Sequence swaps in a minibinder against a Phytophthora fragariae protein

The target is a reverse transcriptase RNase H-like domain-containing protein from Phytophthora fragariae, possibly just one domain of it.

Target sequence: MLKHFDENRESIVIVYASDCAISGVLTQVHDDVYMPVKFNSRTLKPNELNYDIVEKEILAVLRVLNDCYTMLAGRPVRVLTRHTTLA

Starting binder: QSQYYRFNLFKEIKEKGLKTVESVKRFIIDEFVGYAIQKGQSEKKLKKVEKLVSEEIEELAKKIVNQ

Computed backbone of the complex, before any changes:
């Protein structure tokens, strides 16, 4: 279940990248739980498949910032990501 | 193990008075280059990838300048 964006809550973007796909979710904390506000994901384009995992993560963050711009503009954004075996 | 990064991107752009798409793009690129270096990436490799993500950075910079 998606929450409505709350301008008074910290915005945390969680990104994930695999060999073939990227995803990101804008979350805000409700009762100590990261609750989703908006998702995005897509498969990687052919020229993106050989990016390192950190570079794929950067792409995922940029996509969330663009997709959620009206919600995030003028606010600090914290990014959570997972370590990869390639990094 | 999860990694945590905090971006003050929008706040810093405002505080620095960056008003052009090119100045905002440069700031965004520098922030992500710093992130990648902290993660152990080489700067040379990142310049190739920055070219490939330049559309996303340009789009974001235009939104920031034109809001």
């Amino acid at each position: 279940m998606l929450k409505h964006f709350d301008e008074n809550r910290e915005s945390i973007v969680i990104v994930y990248a695999s060999d073939c796909a990227i995803s990101g979710v804008l979350t805000q904390v409700h009762d100590d739980v990261y609750m989703p506000v908006k998702f995005n994901s897509r498969t990687l384009k052919p020229n993106e498949l050989n990016y390192d995992i950190v570079e794929k993560e950067i792409l995922a963050v940029l996509r969330v910032l663009n997709d959620c711009y009206t919600m995030l503009a003028g606010r600090p954004v914290r990014v959570l990501t997972r370590h990869t075996t390639l990094a | 193990q999860s990694q945590y990064y905090r971006f003050n991107l929008f706040k810093e752009i405002k505080e620095k008075g960056l008003k052009t798409v090119e100045s905002v793009k440069r700031f965004i690129i520098d922030e992500f280059v710093g992130y990648a270096i902290q993660k152990g990436q080489s700067e040379k490799k990142l310049k190739k990838v920055e070219k490939l993500v330049s559309e996303e950075i340009e789009e974001l910079a235009k939104k920031i300048v034109n809001q």

All structures and binding effects here are computed, and however believable, none has been measured.

1. Problem: The baseline, the best design so far, is initially the starting binder. Its E59, in helix 3, rests against target N66. Does predicted binding survive E59K intact? Solution: Yes, intact, and the baseline stays. K59 still touches N66, and binder E56 gains contacts with target R63 and N66. A neutral amide partner probably cares little which charge lies beside it.

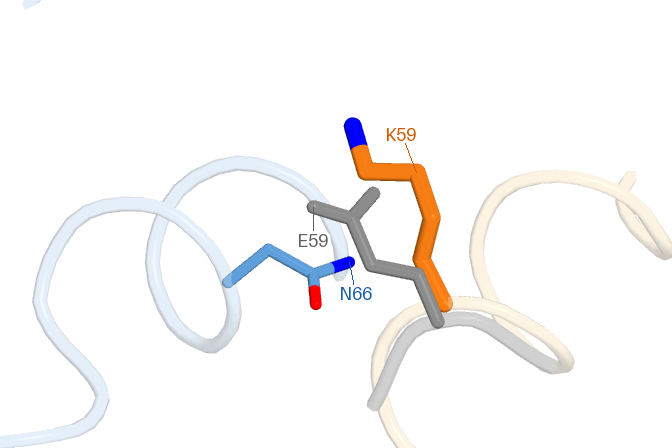
E59K beside target N66, with the old side chain gray, the new one orange and target residues blue. The close-ups each come from a single predicted structure, whose polar contacts are dashed; some don't hold up in repeat predictions, and the text doesn't count them.

2. Problem: In helix 3, binder L60 lies against target L65, N66 and Y69, and binder I64 against Y69. Is predicted binding preserved in the L60N, I64F variant? Solution: No, it is greatly reduced, and both swaps are dropped. The binder cannot be placed reliably, so its contacts are unknown. Polar asparagine may suit this greasy patch poorly, or phenylalanine may crowd it.

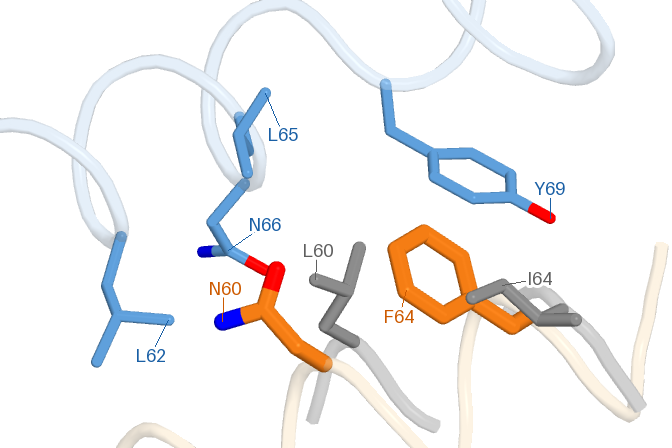
L60N and I64F with target L62, L65, N66 and Y69.

3. Problem: Binder R6, in the strand, forms a salt bridge with target E10 but sits near the like-charged target R78. Is it true that R6H would leave predicted binding unaffected? Solution: Yes, essentially, so the baseline stands. H6 gives up the bridge and leans on R78, while binder Y4 hydrogen-bonds to target Y34. Losing an attraction and a repulsion together may roughly balance.

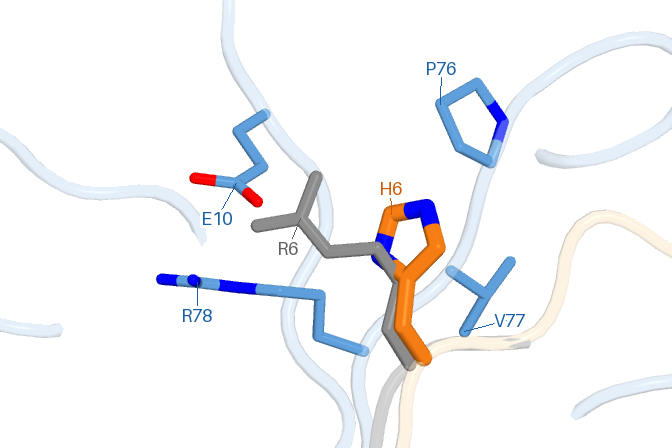
R6H with target E10, P76, V77 and R78.

4. Problem: Binder Y4, in the strand, touches target L80. Binder E56, in helix 3, touches target L59 and L62 and has a backbone hydrogen bond with N66. Do Y4P and E56L together affect predicted binding? Solution: They don't appear to, and neither is kept. P4 still meets L80, while L56 retains only L62. Either both positions are tolerant or the effects cancel.

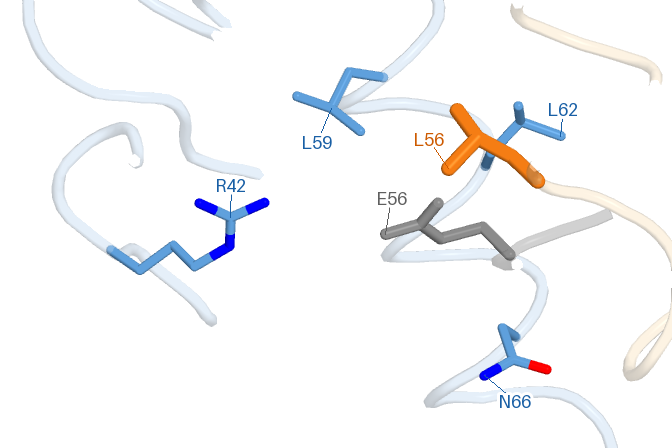
E56L with target R42, L59, L62 and N66.

5. Problem: Binder F32, in helix 2, covers target I58, V61 and L62. What is the predicted verdict on F32L: tighter, looser or the same binding? Solution: Looser, so F32 stays. Leucine reaches I58 and L62 but misses V61, and binder L60 loses target Y69. The smaller side chain probably underfills this hydrophobic face of the target helix.

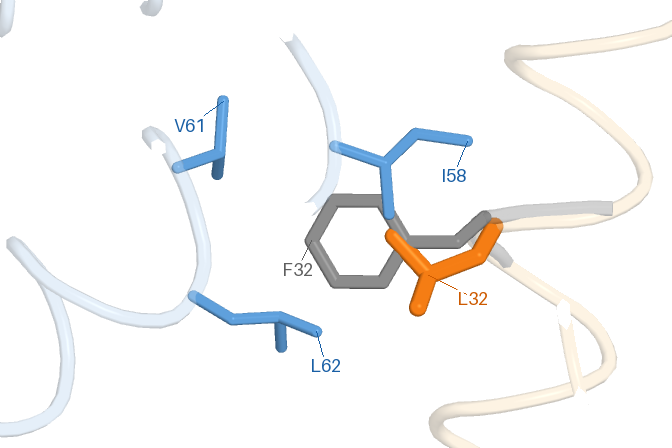
F32L with target I58, V61 and L62.

6. Problem: Binder F10, in helix 1, nestles against target Y69, L72, A73 and G74. Binder K45, in helix 3, forms a salt bridge with target D52. Is the F10Y, K45R variant a predicted improvement over the baseline? Solution: No, it is on par and is set aside. Y10 keeps the same neighbors, and R45 bridges to both D52 and target E55. Preserving the ring and the positive charge likely preserves their roles.

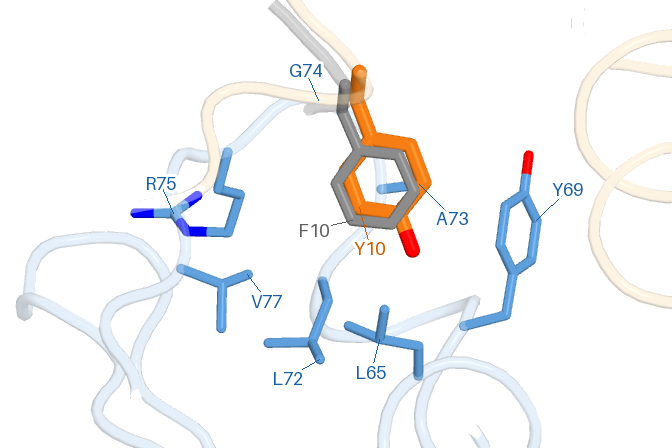
F10Y with target L65, Y69, L72, A73 and G74.

7. Problem: Binder E56 lies against target L59 and L62, with a backbone hydrogen bond to N66. Does predicted binding survive E56N intact? Solution: Yes, and it improves, making this the baseline. N56 only grazes the leucines, while binder F32 gains target L65, binder L52 gains I58 and binder K39 gains T85. A few other contacts lapse. Withdrawing a charge from a greasy surface may help, but uncharged leucine brought no gain alongside Y4P, so the explanation is incomplete.

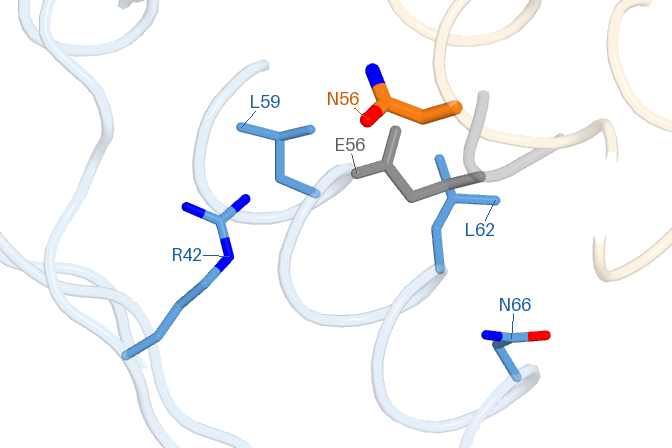
E56N with target R42, L59, L62 and N66.

8. Problem: In this baseline, binder Y4 touches target R78 and L80, and binder Y35, in helix 2, touches target I58. Is predicted binding preserved in the Y4E, Y35F variant? Solution: Preserved and improved, and both swaps join the baseline. E4 keeps its neighbors and forms a salt bridge with R78, while F35 touches I58 and target T81. Charge pairing and a less polar ring are both plausible benefits, but neither is tested alone.

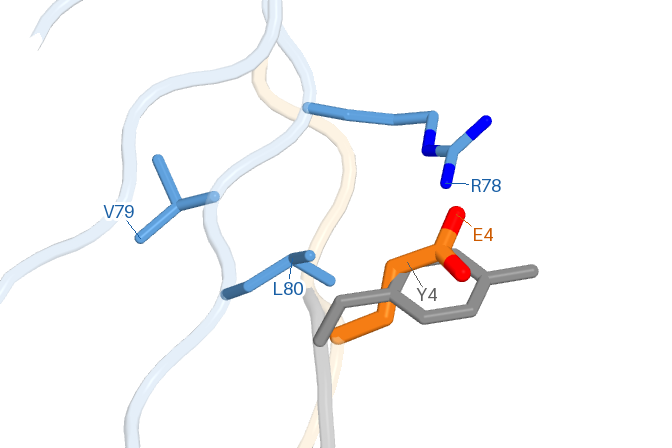
Y4E with target R78, V79 and L80.

9. Problem: Binder L9, in helix 1, just brushes target L65, and binder E59 hydrogen-bonds to target N66. Is it true that L9K with E59D would leave predicted binding unaffected? Solution: No, binding is expected to drop, and the pair is discarded. K9 has no lasting target contact, D59 scarcely reaches N66, and binder F10 loses target A73. Aspartate may be too short, or lysine may unsettle helix 1.

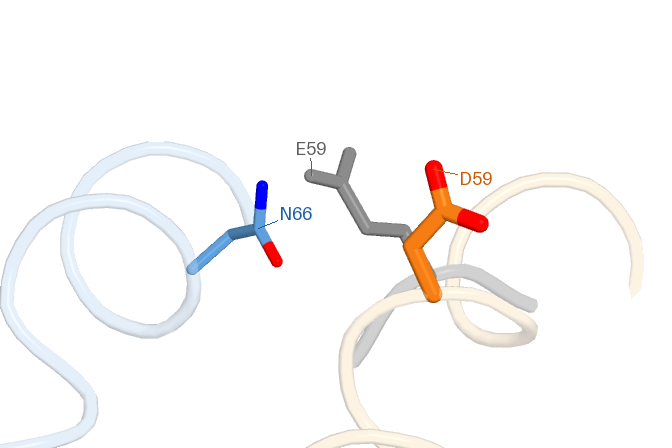
E59D beside target N66.

10. Problem: Binder K39, in helix 2, touches target V54, forms a salt bridge with E57 and hydrogen-bonds to T81. Binder G40, in the following loop, makes no persistent target contact. Do K39Y and G40I together affect predicted binding? Solution: They seem to: it weakens sharply, and the baseline holds. Y39 loses the polar links and hardly meets V54, which I40 now touches. The missing charge could be responsible, as could a branched residue in a turn that may need glycine's flexibility.

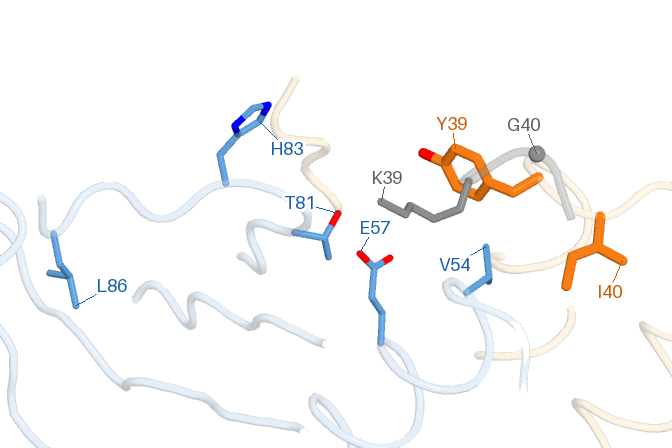
K39Y and G40I with target V54, E57, T81, H83 and L86.

11. Problem: Binder I64, late in helix 3, rests on target Y69. What is the predicted verdict on I64Y: tighter, looser or the same? Solution: Looser, so I64 remains. Y64 still touches Y69, but binder F10 loses target L65. A ring here may nudge the neighboring packing out of place, which would also fit the step containing I64F.

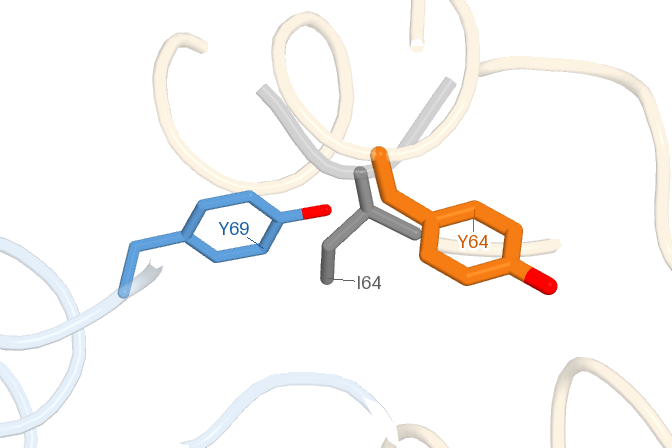
I64Y beside target Y69.

12. Problem: Binder A36, in helix 2, lightly contacts target V54 and I58. Binder K63, in helix 3, hydrogen-bonds to target N66, including its backbone, and lies along Y69. Is the A36F, K63V variant a predicted improvement over the baseline? Solution: No, it is a long way backward and is dropped. F36 presses on V54 and I58, V63 keeps only Y69, and binder F32 loses target L65. Crowding at 36, lost hydrogen bonds at 63, or both could explain it.

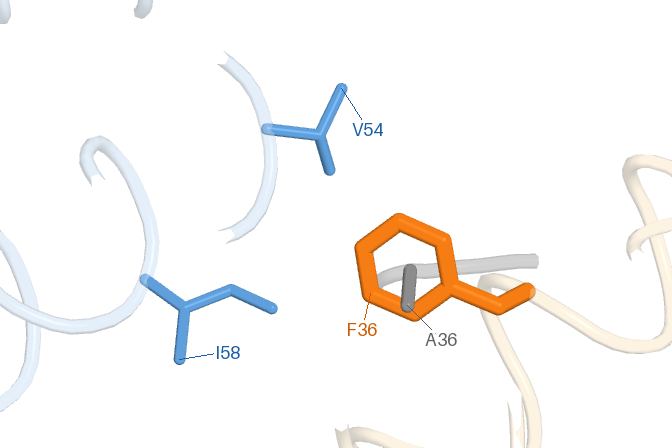
A36F with target V54 and I58.

13. Problem: Binder F7, in the strand, touches target V61 and V79 and pairs backbone to backbone with V77. Does predicted binding survive F7M intact? Solution: Yes, and it improves, so M7 enters the baseline. It keeps the backbone bond and V79, trading side-chain contact with V61 for V77. Binder K39 also settles against target T81. Flexible methionine may fit among these valines more easily than a rigid ring.

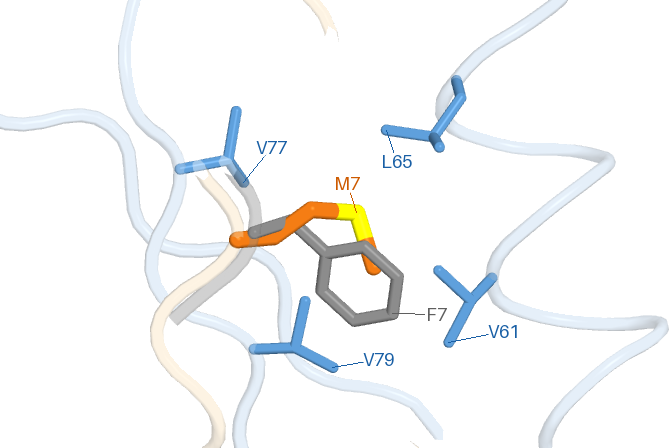
F7M with target V61, L65, V77 and V79.

14. Problem: Binder K63 still hydrogen-bonds to target N66 and lies along Y69. Is predicted binding preserved in the K63Y variant? Solution: No, it is greatly reduced, and K63 stays. Y63 spreads over target Y69, T70 and A73 without bonding to N66. Binder M7 loses its packing against target V77 and V79, and binder F10 loses L65. As valine also lacked the N66 bonds, lysine's reach and donor group probably matter more than extra surface.

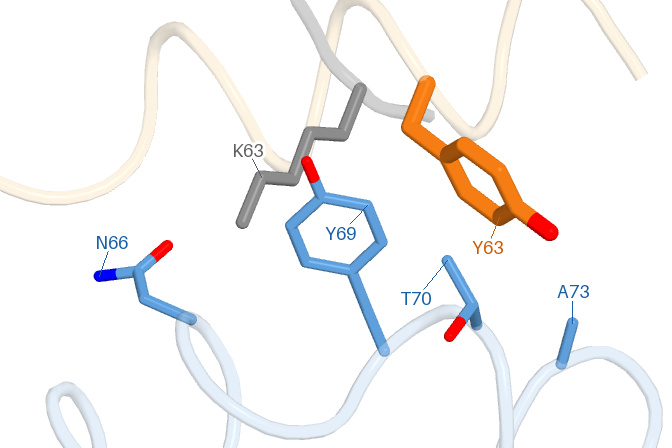
K63Y with target N66, Y69, T70 and A73.

15. Problem: Binder E59 now both touches and hydrogen-bonds to target N66. Is it true that E59K would leave this baseline's predicted binding unaffected? Solution: Yes, essentially, and the swap is not kept. K59 makes only glancing contact with N66, so that hydrogen bond seems dispensable. Its loss alone is therefore unlikely to explain the result with L9K and E59D.

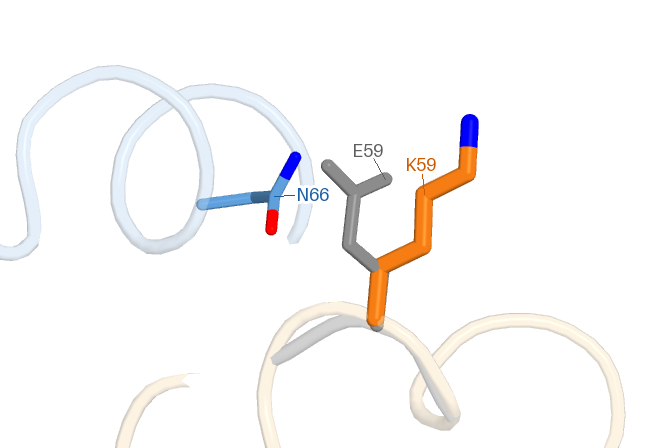
E59K beside target N66.

16. Problem: Binder Y5, in the strand, pairs through its backbone with target V79, and binder L60 sits against target L65 and Y69. Do Y5M and L60W together affect predicted binding? Solution: They seem to: it weakens greatly, and neither is kept. M5 retains the pairing. W60 touches L65, N66 and Y69 and hydrogen-bonds to the L65 backbone, but binder F10 loses L65 and binder I57 loses target L62. Tryptophan may wedge the surfaces apart, though Y5M could contribute.

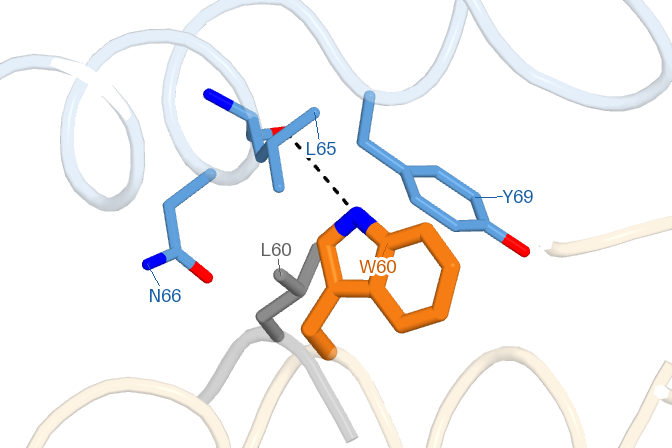
L60W with target L65, N66 and Y69.

The best design carries Y4E, F7M, Y35F and E56N. It is predicted to bind far better than the start, with a confidently modelled interface.

Final binder: QSQEYRMNLFKEIKEKGLKTVESVKRFIIDEFVGFAIQKGQSEKKLKKVEKLVSENIEELAKKIVNQ

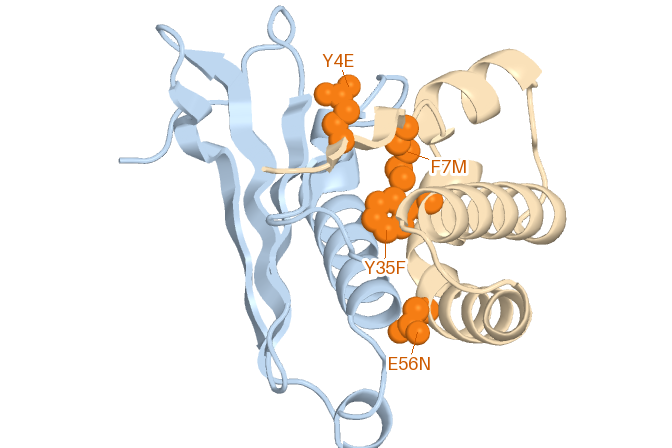
The final complex, with the target pale blue, the binder pale orange and side chains that differ from the start as orange spheres.

The predictions favor a binder whose strand pairs with target V77, V79 and T81 while its helices cover the hydrophobic face formed by target I58, V61, L62, L65 and Y69. On the binder, they favor flexible methionine at 7, phenylalanine over leucine at 32, and a ring at 10 against target Y69 and L72 through G74. Medium-sized aliphatic side chains suit 60 and 64, and short, neutral asparagine suits 56. Glutamate at 4 and phenylalanine at 35 are favored as a pair.

Around that core, the predictions favor lysine at binder 63 for target N66 and support keeping positive charges at binder 39 and 45, facing target E57 and D52. Binder positions 6 and 59 tolerate histidine and lysine respectively. The main thing to avoid is added bulk: aromatic swaps at 63 and 64 lower predicted binding on their own, and variants enlarging 36, 39, 40 or 60 fare much worse, though each of those swaps comes with another.